User: The target is an MFS transporter from Actinomycetes, possibly just one domain of it.

Target sequence: MHWPAPVMVLDPSASTGPVLVTVEYRVPADHADAFTDAMEAVGRSRLRTGALRWDLFRDGSQPDTYLEVFAVAPWEEHERQHSGRLTGYDRSAEEKARSLLDPGHPFKVSHYLPARRNSG

Starting antibody Fv, numbered sequentially along each chain: VH: QVQLQQSGAELAKPGASVNLSCKASGYTFTDHAIHWVKQRPGQGLEWIGYIYPKDGSTSYNQQFKDKATLTADKSSSTAYMQLSRLTYEDSSVYYCARSGVPSDDDDEAHLVWGTGTTVTVSS VL: DVLMTQIPLSLPVSLGDQASISCRSSQNLVDSNGKNYLEWYLQKPGQSPKLLIYKASNRASGVPDRFSGSGSGTDFTLKISRVEAEDLGVYYCFQTFHYPRTFGSGTKLEIK

Structure prediction before any mutation:
């Protein structure tokens, strides 16, 4: 299943600065290597489709917890919300990664807008 | 109501394999992981692993990775565990258990347990 | 693997007594939001385990209020304010923060 549409209170199209997207994943220990490999394909897909940067981290204080972080331009986030049709390759990469998560711990997506109003 | 009906007692010889079943009812089978737990007579509980029927994904306790194989049949709402290369140490009661519904408020699998299947390995 | 140590292993009581069971984890079970991934189960003789407490302190539906859970991080306690005959059996703590998930060694609550 592709990444669900974000729930936004603020209008991201009203900002010209980047939107930071974080995704928190809980991954069983026996999936750790496979998850990291699958997320490399997810990261390449995000960069290919407009992300300005992409990183994956492990939480230093919580076991088996990963944080994906990437930045998108505001219009790119807006288009991503309206596009239900990532390429078959992109959807396959996300589906592979999601099959490696603990199904009892839903992943959590957050969007962060620039703290200051746009400079224009 | 959620029910997990497990197959009947198994008697097997060392070196053989057995296939245990866990038939689920009272909920949407594909929405919840099924966990398996081993209990030796008079001893504690050991978590074996889970299967998520929606996509067939599995996770195993490393201790059981070469012992147990978890599968699920969506059409019959039944999860299976095959135990291979049986030894006397595998004689136990085996439980299946459904995880709870994931949510932000109740965000983790509270196990609802099946009826248990006794496996006896004897020569 | 995370070791879950329960004390005592056997707890003889008279009906009506208060009972207290300790569970200690070899590793931390609380997340950055303060949630503790610790559950308590009761297995009555001849039955499957049944959930009593989740997230260290929340009673599951249908569990009498004489059961209470407390603790955080590595040290957890289950208390029964007034033991009844139906409370007899083996109590297990269970952690779901680390993989593999692990159970405590069990505490048998029995009549003196």
């Amino acid at each position: 299943m592709h990444w669900p549409a974000p729930v936004m209170v603020l209008d991201p199209s009203a900002s010209t600065g980047p939107v930071l997207v974080t995704v928190e994943y809980r991954v069983p220990a026996d999936h750790a290597d496979a998850f990291t490999d699958a997320m490399e394909a997810v990261g390449r897909s995000r960069l290919r489709t407009g992300a300005l940067r992409w990183d994956l981290f492990r939480d230093g204080s919580q076991p088996d917890t990963y944080l994906e972080v990437f930045a998108v331009a505001p219009w790119e986030e807006h288009e991503r919300q309206h596009s239900g049709r990532l390429t078959g390759y992109d959807r396959s990469a996300e589906e592979k990664a999601r099959s490696l998560l603990d199904p009892g711990h839903p992943f959590k997506v957050s969007h962060y807008l620039p703290a200051r109003r746009n400079s224009g | 109501q959620v029910q997990l009906q497990q197959s009947g007692a198994e008697l097997a010889k060392p070196g053989a394999s057995v296939n245990l079943s866990c038939k689920a009812s009272g909920y949407t089978f594909t929405d919840h992981a099924i966990h398996w737990v081993k209990q030796r007579p008079g001893q504690g509980l050991e978590w074996i692993g889970y299967i998520y029927p929606k996509d067939g994904s599995t996770s195993y306790n490393q201790q059981f990775k070469d012992k147990a194989t978890l599968t699920a049949d969506k059409s019959s709402s039944t999860a299976y565990m095959q135990l291979s290369r049986l030894t006397y140490e595998d004689s136990s009661v085996y439980y299946c258990a459904r995880s709870g519904v994931p949510s932000d408020d109740d965000d983790e699998a509270h196990l609802v347990w099946g009826t248990g299947t006794t496996v006896t390995v004897s020569s | 693997d995370v070791l879950m140590t329960q004390i005592p292993l056997s707890l003889p009581v008279s009906l009506g007594d208060q009972a207290s069971i300790s569970c200690r984890s070899s590793q931390n079970l609380v997340d950055s939001n303060g949630k503790n991934y610790l559950e308590w189960y009761l297995q009555k003789p001849g039955q499957s385990p049944k959930l009593l407490i989740y997230k260290a302190s929340n009673r599951a539906s249908g569990v009498p209020d004489r059961f209470s859970g407390s603790g955080s991080g590595t040290d957890f306690t289950l208390k029964i304010s007034r033991v009844e005959a139906e409370d007899l059996g083996v109590y297990y703590c269970f952690q779901t923060f680390h993989y593999p998930r692990t159970f405590g060694s069990g505490t048998k609550l029995e009549i003196k």

Advisor: All structures here are computed, and every effect on binding is a judgment drawn from a modelled interface rather than a measurement.

User: What does light S32N, in CDR-L1, do?

Advisor: It is predicted to improve binding. The serine reaches the target only through a backbone hydrogen bond to Q62. Asparagine keeps that bond, rests against Q62 and adds hydrogen bonds to target D59 and S61. Its longer amide side chain can both donate and accept, which probably suits this polar loop. The change is carried forward.

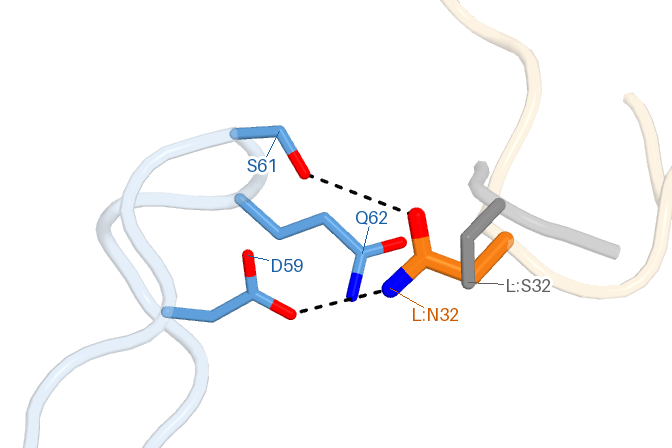
Light S32N beside target D59, S61 and Q62, with the old side chain gray, the new one orange and target residues blue, as in all close-ups. Throughout, dashed lines are the polar contacts of just the one model drawn; the text follows the consensus of the predictions, so the two can differ.

User: What about heavy Y50L together with heavy T58V, both in CDR-H2?

Advisor: Predicted binding is much weaker, and both are dropped. Before the changes, heavy Y50 lies against target P28 and P103, and the backbone of heavy T58 hydrogen-bonds to target H31. Afterwards the antibody has no reliable placement. Losing an aromatic ring that stacks well on prolines is a plausible cause, but this step cannot separate the two changes.

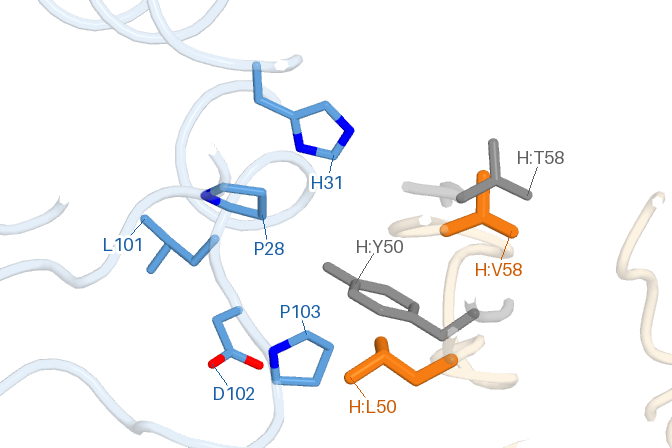
Heavy Y50L and T58V, with target P28, H31, L101, D102 and P103.

User: And heavy G100A, in CDR-H3?

Advisor: Predicted binding is about the same. Neither residue touches the target consistently, so the added methyl group has little to offer. Light Y99 loses its packing against target D102 at no evident cost. Glycine stays.

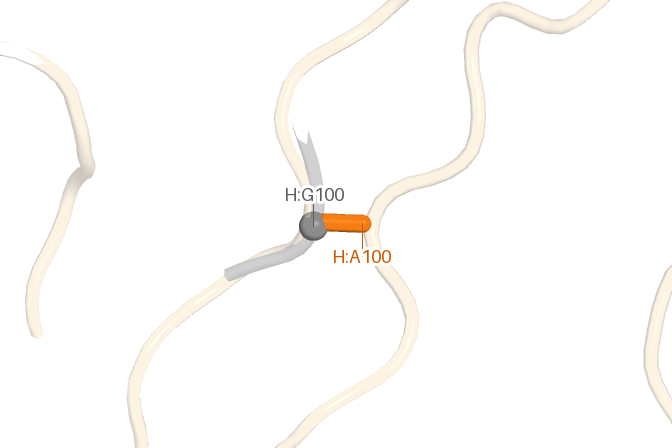
Heavy G100A, with no target residue near enough to be drawn.

User: What happens with heavy S59G, in CDR-H2?

Advisor: This is expected to be a much weaker binder. The serine sits against target P28 and hydrogen-bonds to D30, at the start of a helix. With glycine, no dependable pose emerges. Removing the side chain and loosening the backbone could both contribute, and serine is retained.

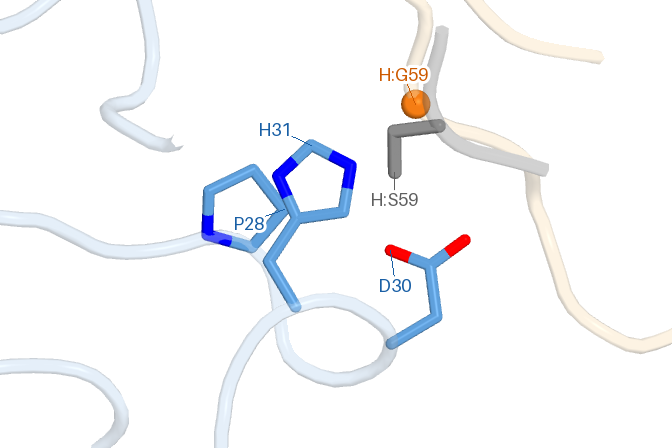
Heavy S59G, with target P28, D30 and H31.

User: How does heavy S57V, in the same loop, fare?

Advisor: It is predicted to bind better. The serine only grazes target S99, whereas valine settles against target L100, a nonpolar partner on the same helix. The pose also shifts. Heavy A33 takes over from heavy Y52 against target P103, Y52 moves onto target S99, and heavy D55 now hydrogen-bonds to that serine, while heavy S59 leaves target P28. The gain may come from both the hydrophobic contact and the reseating. Valine joins light N32 in the best design so far.

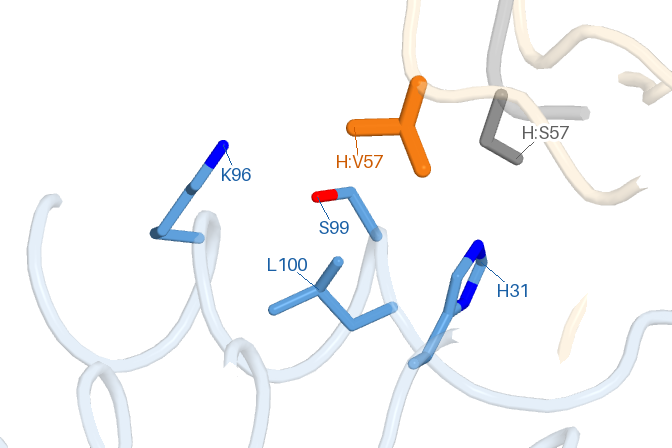
Heavy S57V, with target H31, K96, S99 and L100.

User: What does heavy D104N do in CDR-H3?

Advisor: Predicted binding is essentially unchanged. The aspartate has no lasting partner on the target. Asparagine touches target P4, and heavy A109 meets target G104, but neither these contacts nor removing the charge brings a clear benefit. The change is not kept.

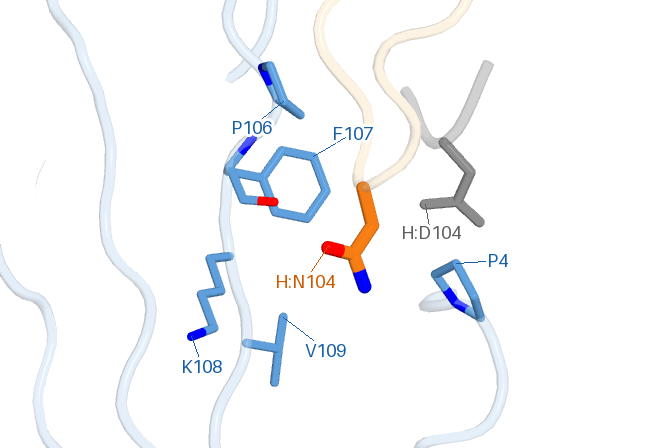
Heavy D104N, with the old binder laid onto the new pose and target P4, P106, F107, K108 and V109 drawn.

User: And light Y37I, in CDR-L1?

Advisor: The design is predicted to bind about as well. Isoleucine leans on target H105 as tyrosine does, suggesting that this contact needs no aromatic ring. Light T96 gains a hydrogen bond to H105, while light R101 loses its bond to the backbone of target P103. Tyrosine remains.

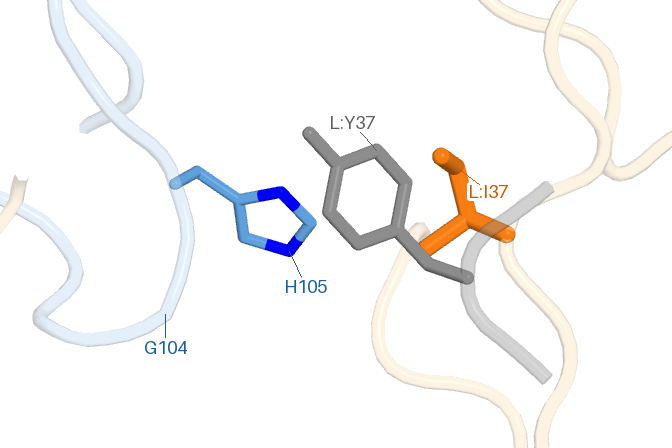
Light Y37I, with target G104 and H105.

User: What about light R101K, in CDR-L3?

Advisor: It makes little difference to predicted binding. Lysine preserves the salt bridge to target D102 but lacks arginine's hydrogen bond to the P103 backbone. Nearby, light Y99 trades target A29 and D30 for D102. Either positive side chain appears to serve, and arginine stays.

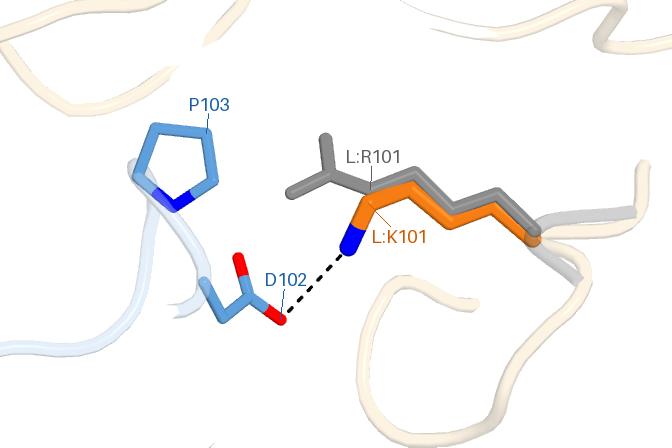
Light R101K, with target D102 and P103.

User: What comes of heavy Y50W?

Advisor: It is predicted to impair binding. Tryptophan still covers target P28 and P103 and also reaches H31, but tyrosine's hydrogen bond to the backbone of target L101 is gone. In the light chain, N32, N33 and F97 lose contacts with target E24, K108 and Q62, respectively. The bulkier ring, with no hydroxyl, may seat the antibody less well despite some new contacts. It is set aside.

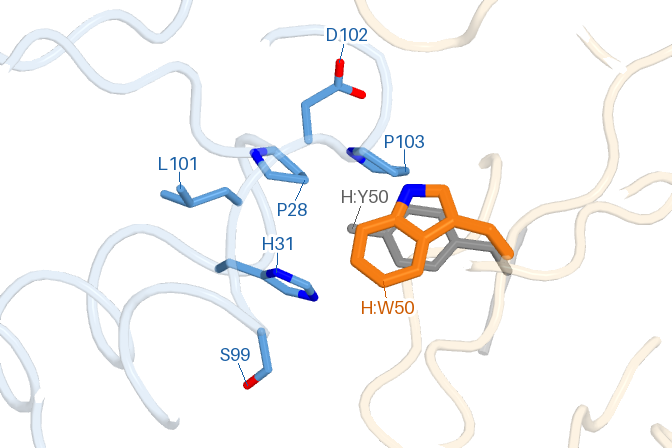
Heavy Y50W, with target P28, H31, S99, L101, D102 and P103.

User: What does heavy S59G do now that heavy V57 is in place?

Advisor: Predicted binding is weaker than for the best design so far. This time there is a pose to inspect, and glycine makes no consistent contact where serine bonds to target D30. Heavy Y60 also loses its backbone bond to D30, and heavy Y50 lets go of target P28 and L101. A side chain here may help hold this stretch in position, so serine stays.

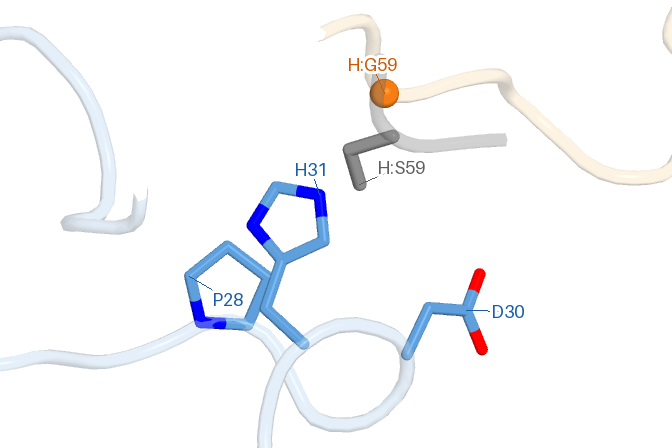
Heavy S59G in the design containing heavy V57, with target P28, D30 and H31.

User: And heavy S59P?

Advisor: It is predicted to bind far worse. Serine's bond to target D30 is no longer possible, and the complex cannot be placed with any certainty. Proline restricts the backbone and has no amide hydrogen, so it may distort a stretch where the neighbors, heavy T58 and Y60, bind through their backbones. It is discarded.

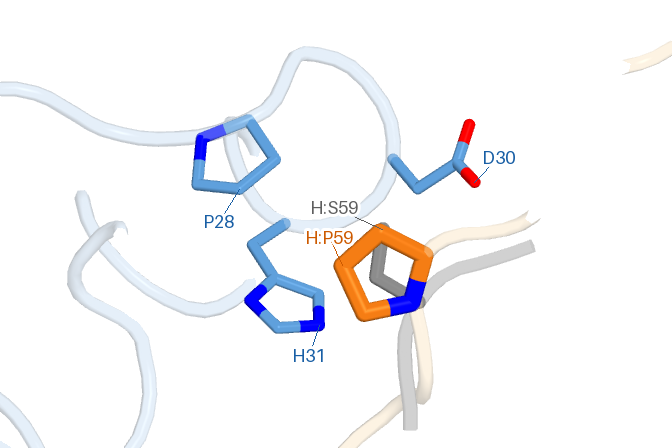
Heavy S59P, with target P28, D30 and H31.

User: What about light Y99Q with light R101Y, both in CDR-L3?

Advisor: Predicted binding stays about level. Light Y99 lies along target P28, A29 and D30 and bonds to D30, while glutamine keeps P28 and turns to bond with target D102. At light 101, tyrosine gives up the salt bridge but hydrogen-bonds to D102 and to the backbone of target G104 instead of P103. Neutral donors may thus stand in for the charge, at least in this pairing. Neither change is adopted.

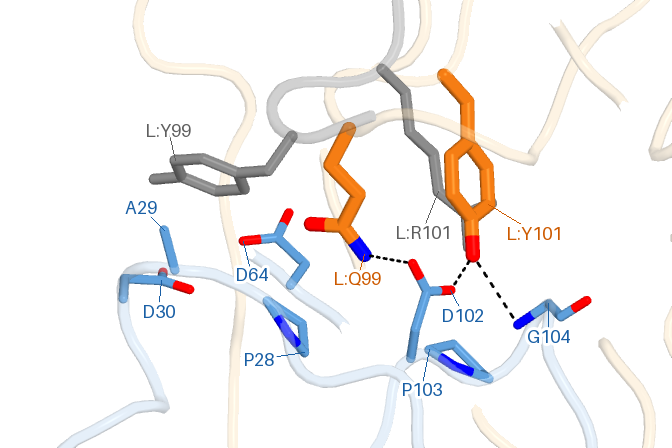
Light Y99Q and R101Y, with target P28, A29, D30, D64, D102, P103 and G104.

User: How do heavy D55T, in CDR-H2, and heavy G100H, in CDR-H3, fare together?

Advisor: The variant is expected to be a weaker binder. Threonine touches target S99 without the hydrogen bond that aspartate makes. Histidine, like glycine, only brushes target P103 and G104. Light Y99 also loses target A29 and D30, and light T96 its backbone bond to target H105. The missing bond to S99 or the extra bulk in CDR-H3 could be responsible, and both changes are dropped.

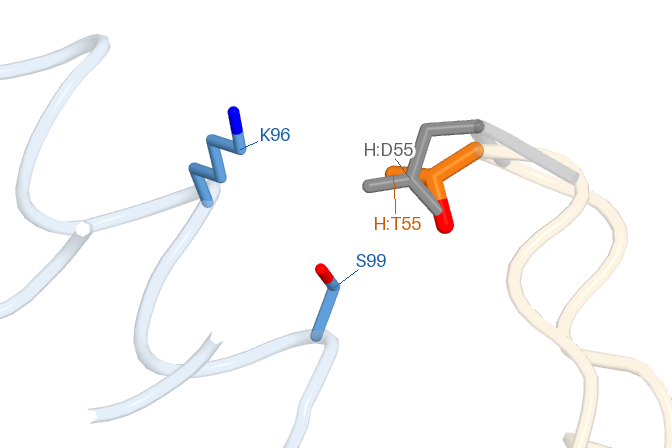
Heavy D55T, with target K96 and S99.

User: What does heavy S59Q do?

Advisor: Predicted binding is roughly unchanged. Glutamine swaps the hydrogen bond to target D30 for packing against P28, and heavy V57 gains contact with target H31. Heavy Y50 and Y60 lose the same contacts as with glycine, so those losses alone cannot explain glycine's result. The position seems to need a side chain and an ordinary backbone more than that particular bond. Serine is kept.

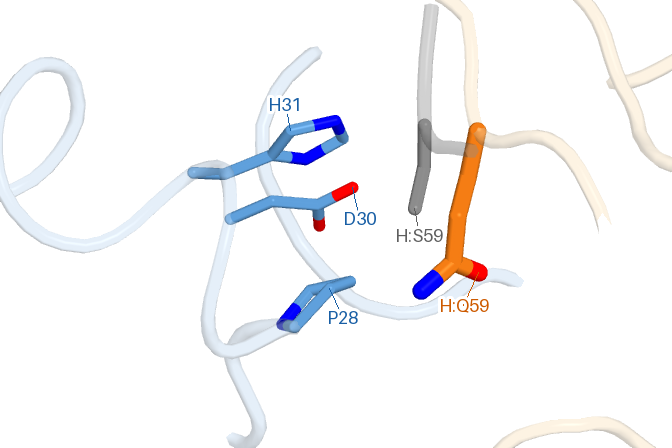
Heavy S59Q, with target P28, D30 and H31.

User: And heavy Y50S?

Advisor: It is predicted to impair binding severely, leaving no trustworthy pose. Serine has a hydroxyl, but is probably too short to span target P28 and P103 or reach the L101 backbone. Taken with tryptophan's milder loss, this suggests that the site favors an aromatic ring of tyrosine's size. Tyrosine stays.

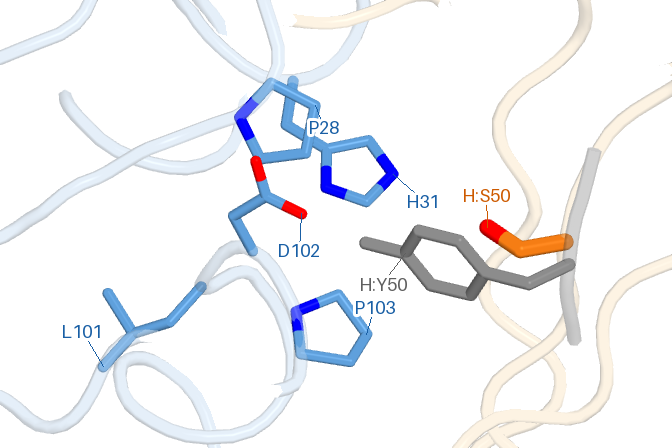
Heavy Y50S laid onto the earlier design's pose, with target P28, H31, L101, D102 and P103.

User: What about heavy S99Q, in CDR-H3, with light Y99H, in CDR-L3?

Advisor: Predicted binding is stronger. Heavy S99 hardly reaches target P103, while the longer glutamine rests against it, and heavy P102 gains contact with target H105 and P106. The smaller light H99 keeps target A29 but gives up P28 and D30, and light R101 loses its bond to the target P103 backbone. A closer fit of CDR-H3 along the target loop may explain the gain, though neither change can be credited alone. Both are carried forward.

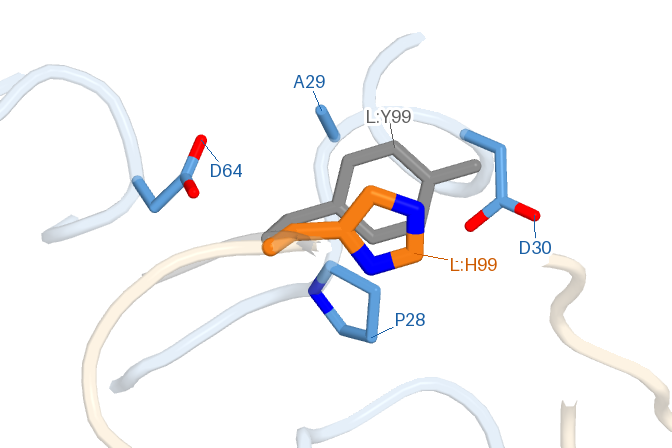
Light Y99H, with target P28, A29, D30 and D64.

User: What happens with heavy P102F, in CDR-H3?

Advisor: The variant is predicted to bind about equally well. Proline runs along target P103, G104, H105 and P106, and phenylalanine keeps all but P103. The larger ring finds no new partner, which may be why it adds nothing. Proline remains.

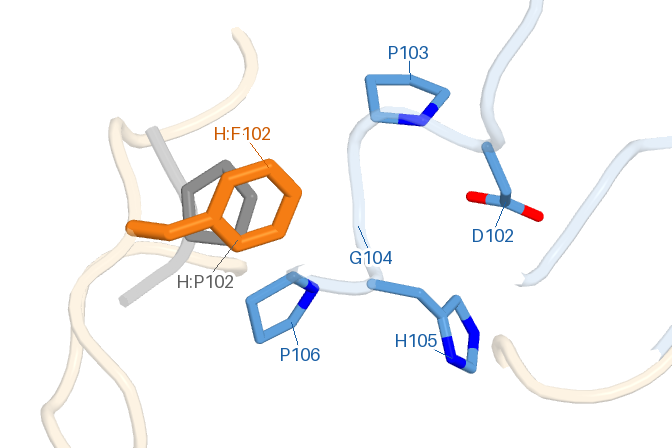
Heavy P102F, with target D102, P103, G104, H105 and P106.

User: Which design is best overall?

Advisor: It is the one with light S32N, light Y99H, heavy S57V and heavy S99Q. It is expected to be a much stronger binder than the start, and its interface is modelled with confidence.

Final sequence: VH: QVQLQQSGAELAKPGASVNLSCKASGYTFTDHAIHWVKQRPGQGLEWIGYIYPKDGVTSYNQQFKDKATLTADKSSSTAYMQLSRLTYEDSSVYYCARQGVPSDDDDEAHLVWGTGTTVTVSS VL: DVLMTQIPLSLPVSLGDQASISCRSSQNLVDNNGKNYLEWYLQKPGQSPKLLIYKASNRASGVPDRFSGSGSGTDFTLKISRVEAEDLGVYYCFQTFHHPRTFGSGTKLEIK

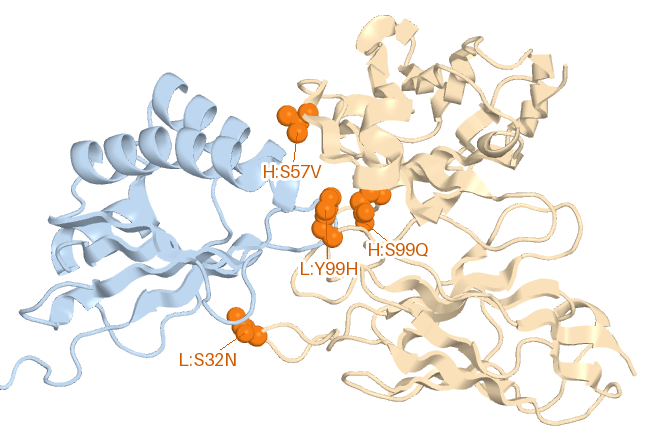
The whole final complex, with the target pale blue, the binder pale orange and side chains that differ from the start as orange spheres.

User: What does this target want from a binder?

Advisor: The predictions favor a well-seated CDR-H2. That means tyrosine at heavy 50 across target P28 and P103, a small hydrophobic side chain such as valine at heavy 57 against target L100, and serine or glutamine at heavy 59 near target P28 and D30. Heavy D55, bonded to target S99, is worth keeping, though it was changed only in a pair.

On the light chain, they favor asparagine at 32, whose final partners are target E24 and D59, and a positive charge or hydrogen-bond donor at 101 facing target D102. Heavy Q99 against target P103 and light H99 against target A29 are favored as a pair. Light 37 and heavy 102 tolerate other bulky hydrophobic side chains along the loop around target H105.

The predictions argue against glycine or proline at heavy 59, a smaller or larger replacement for heavy Y50, and combining heavy T55 with heavy H100.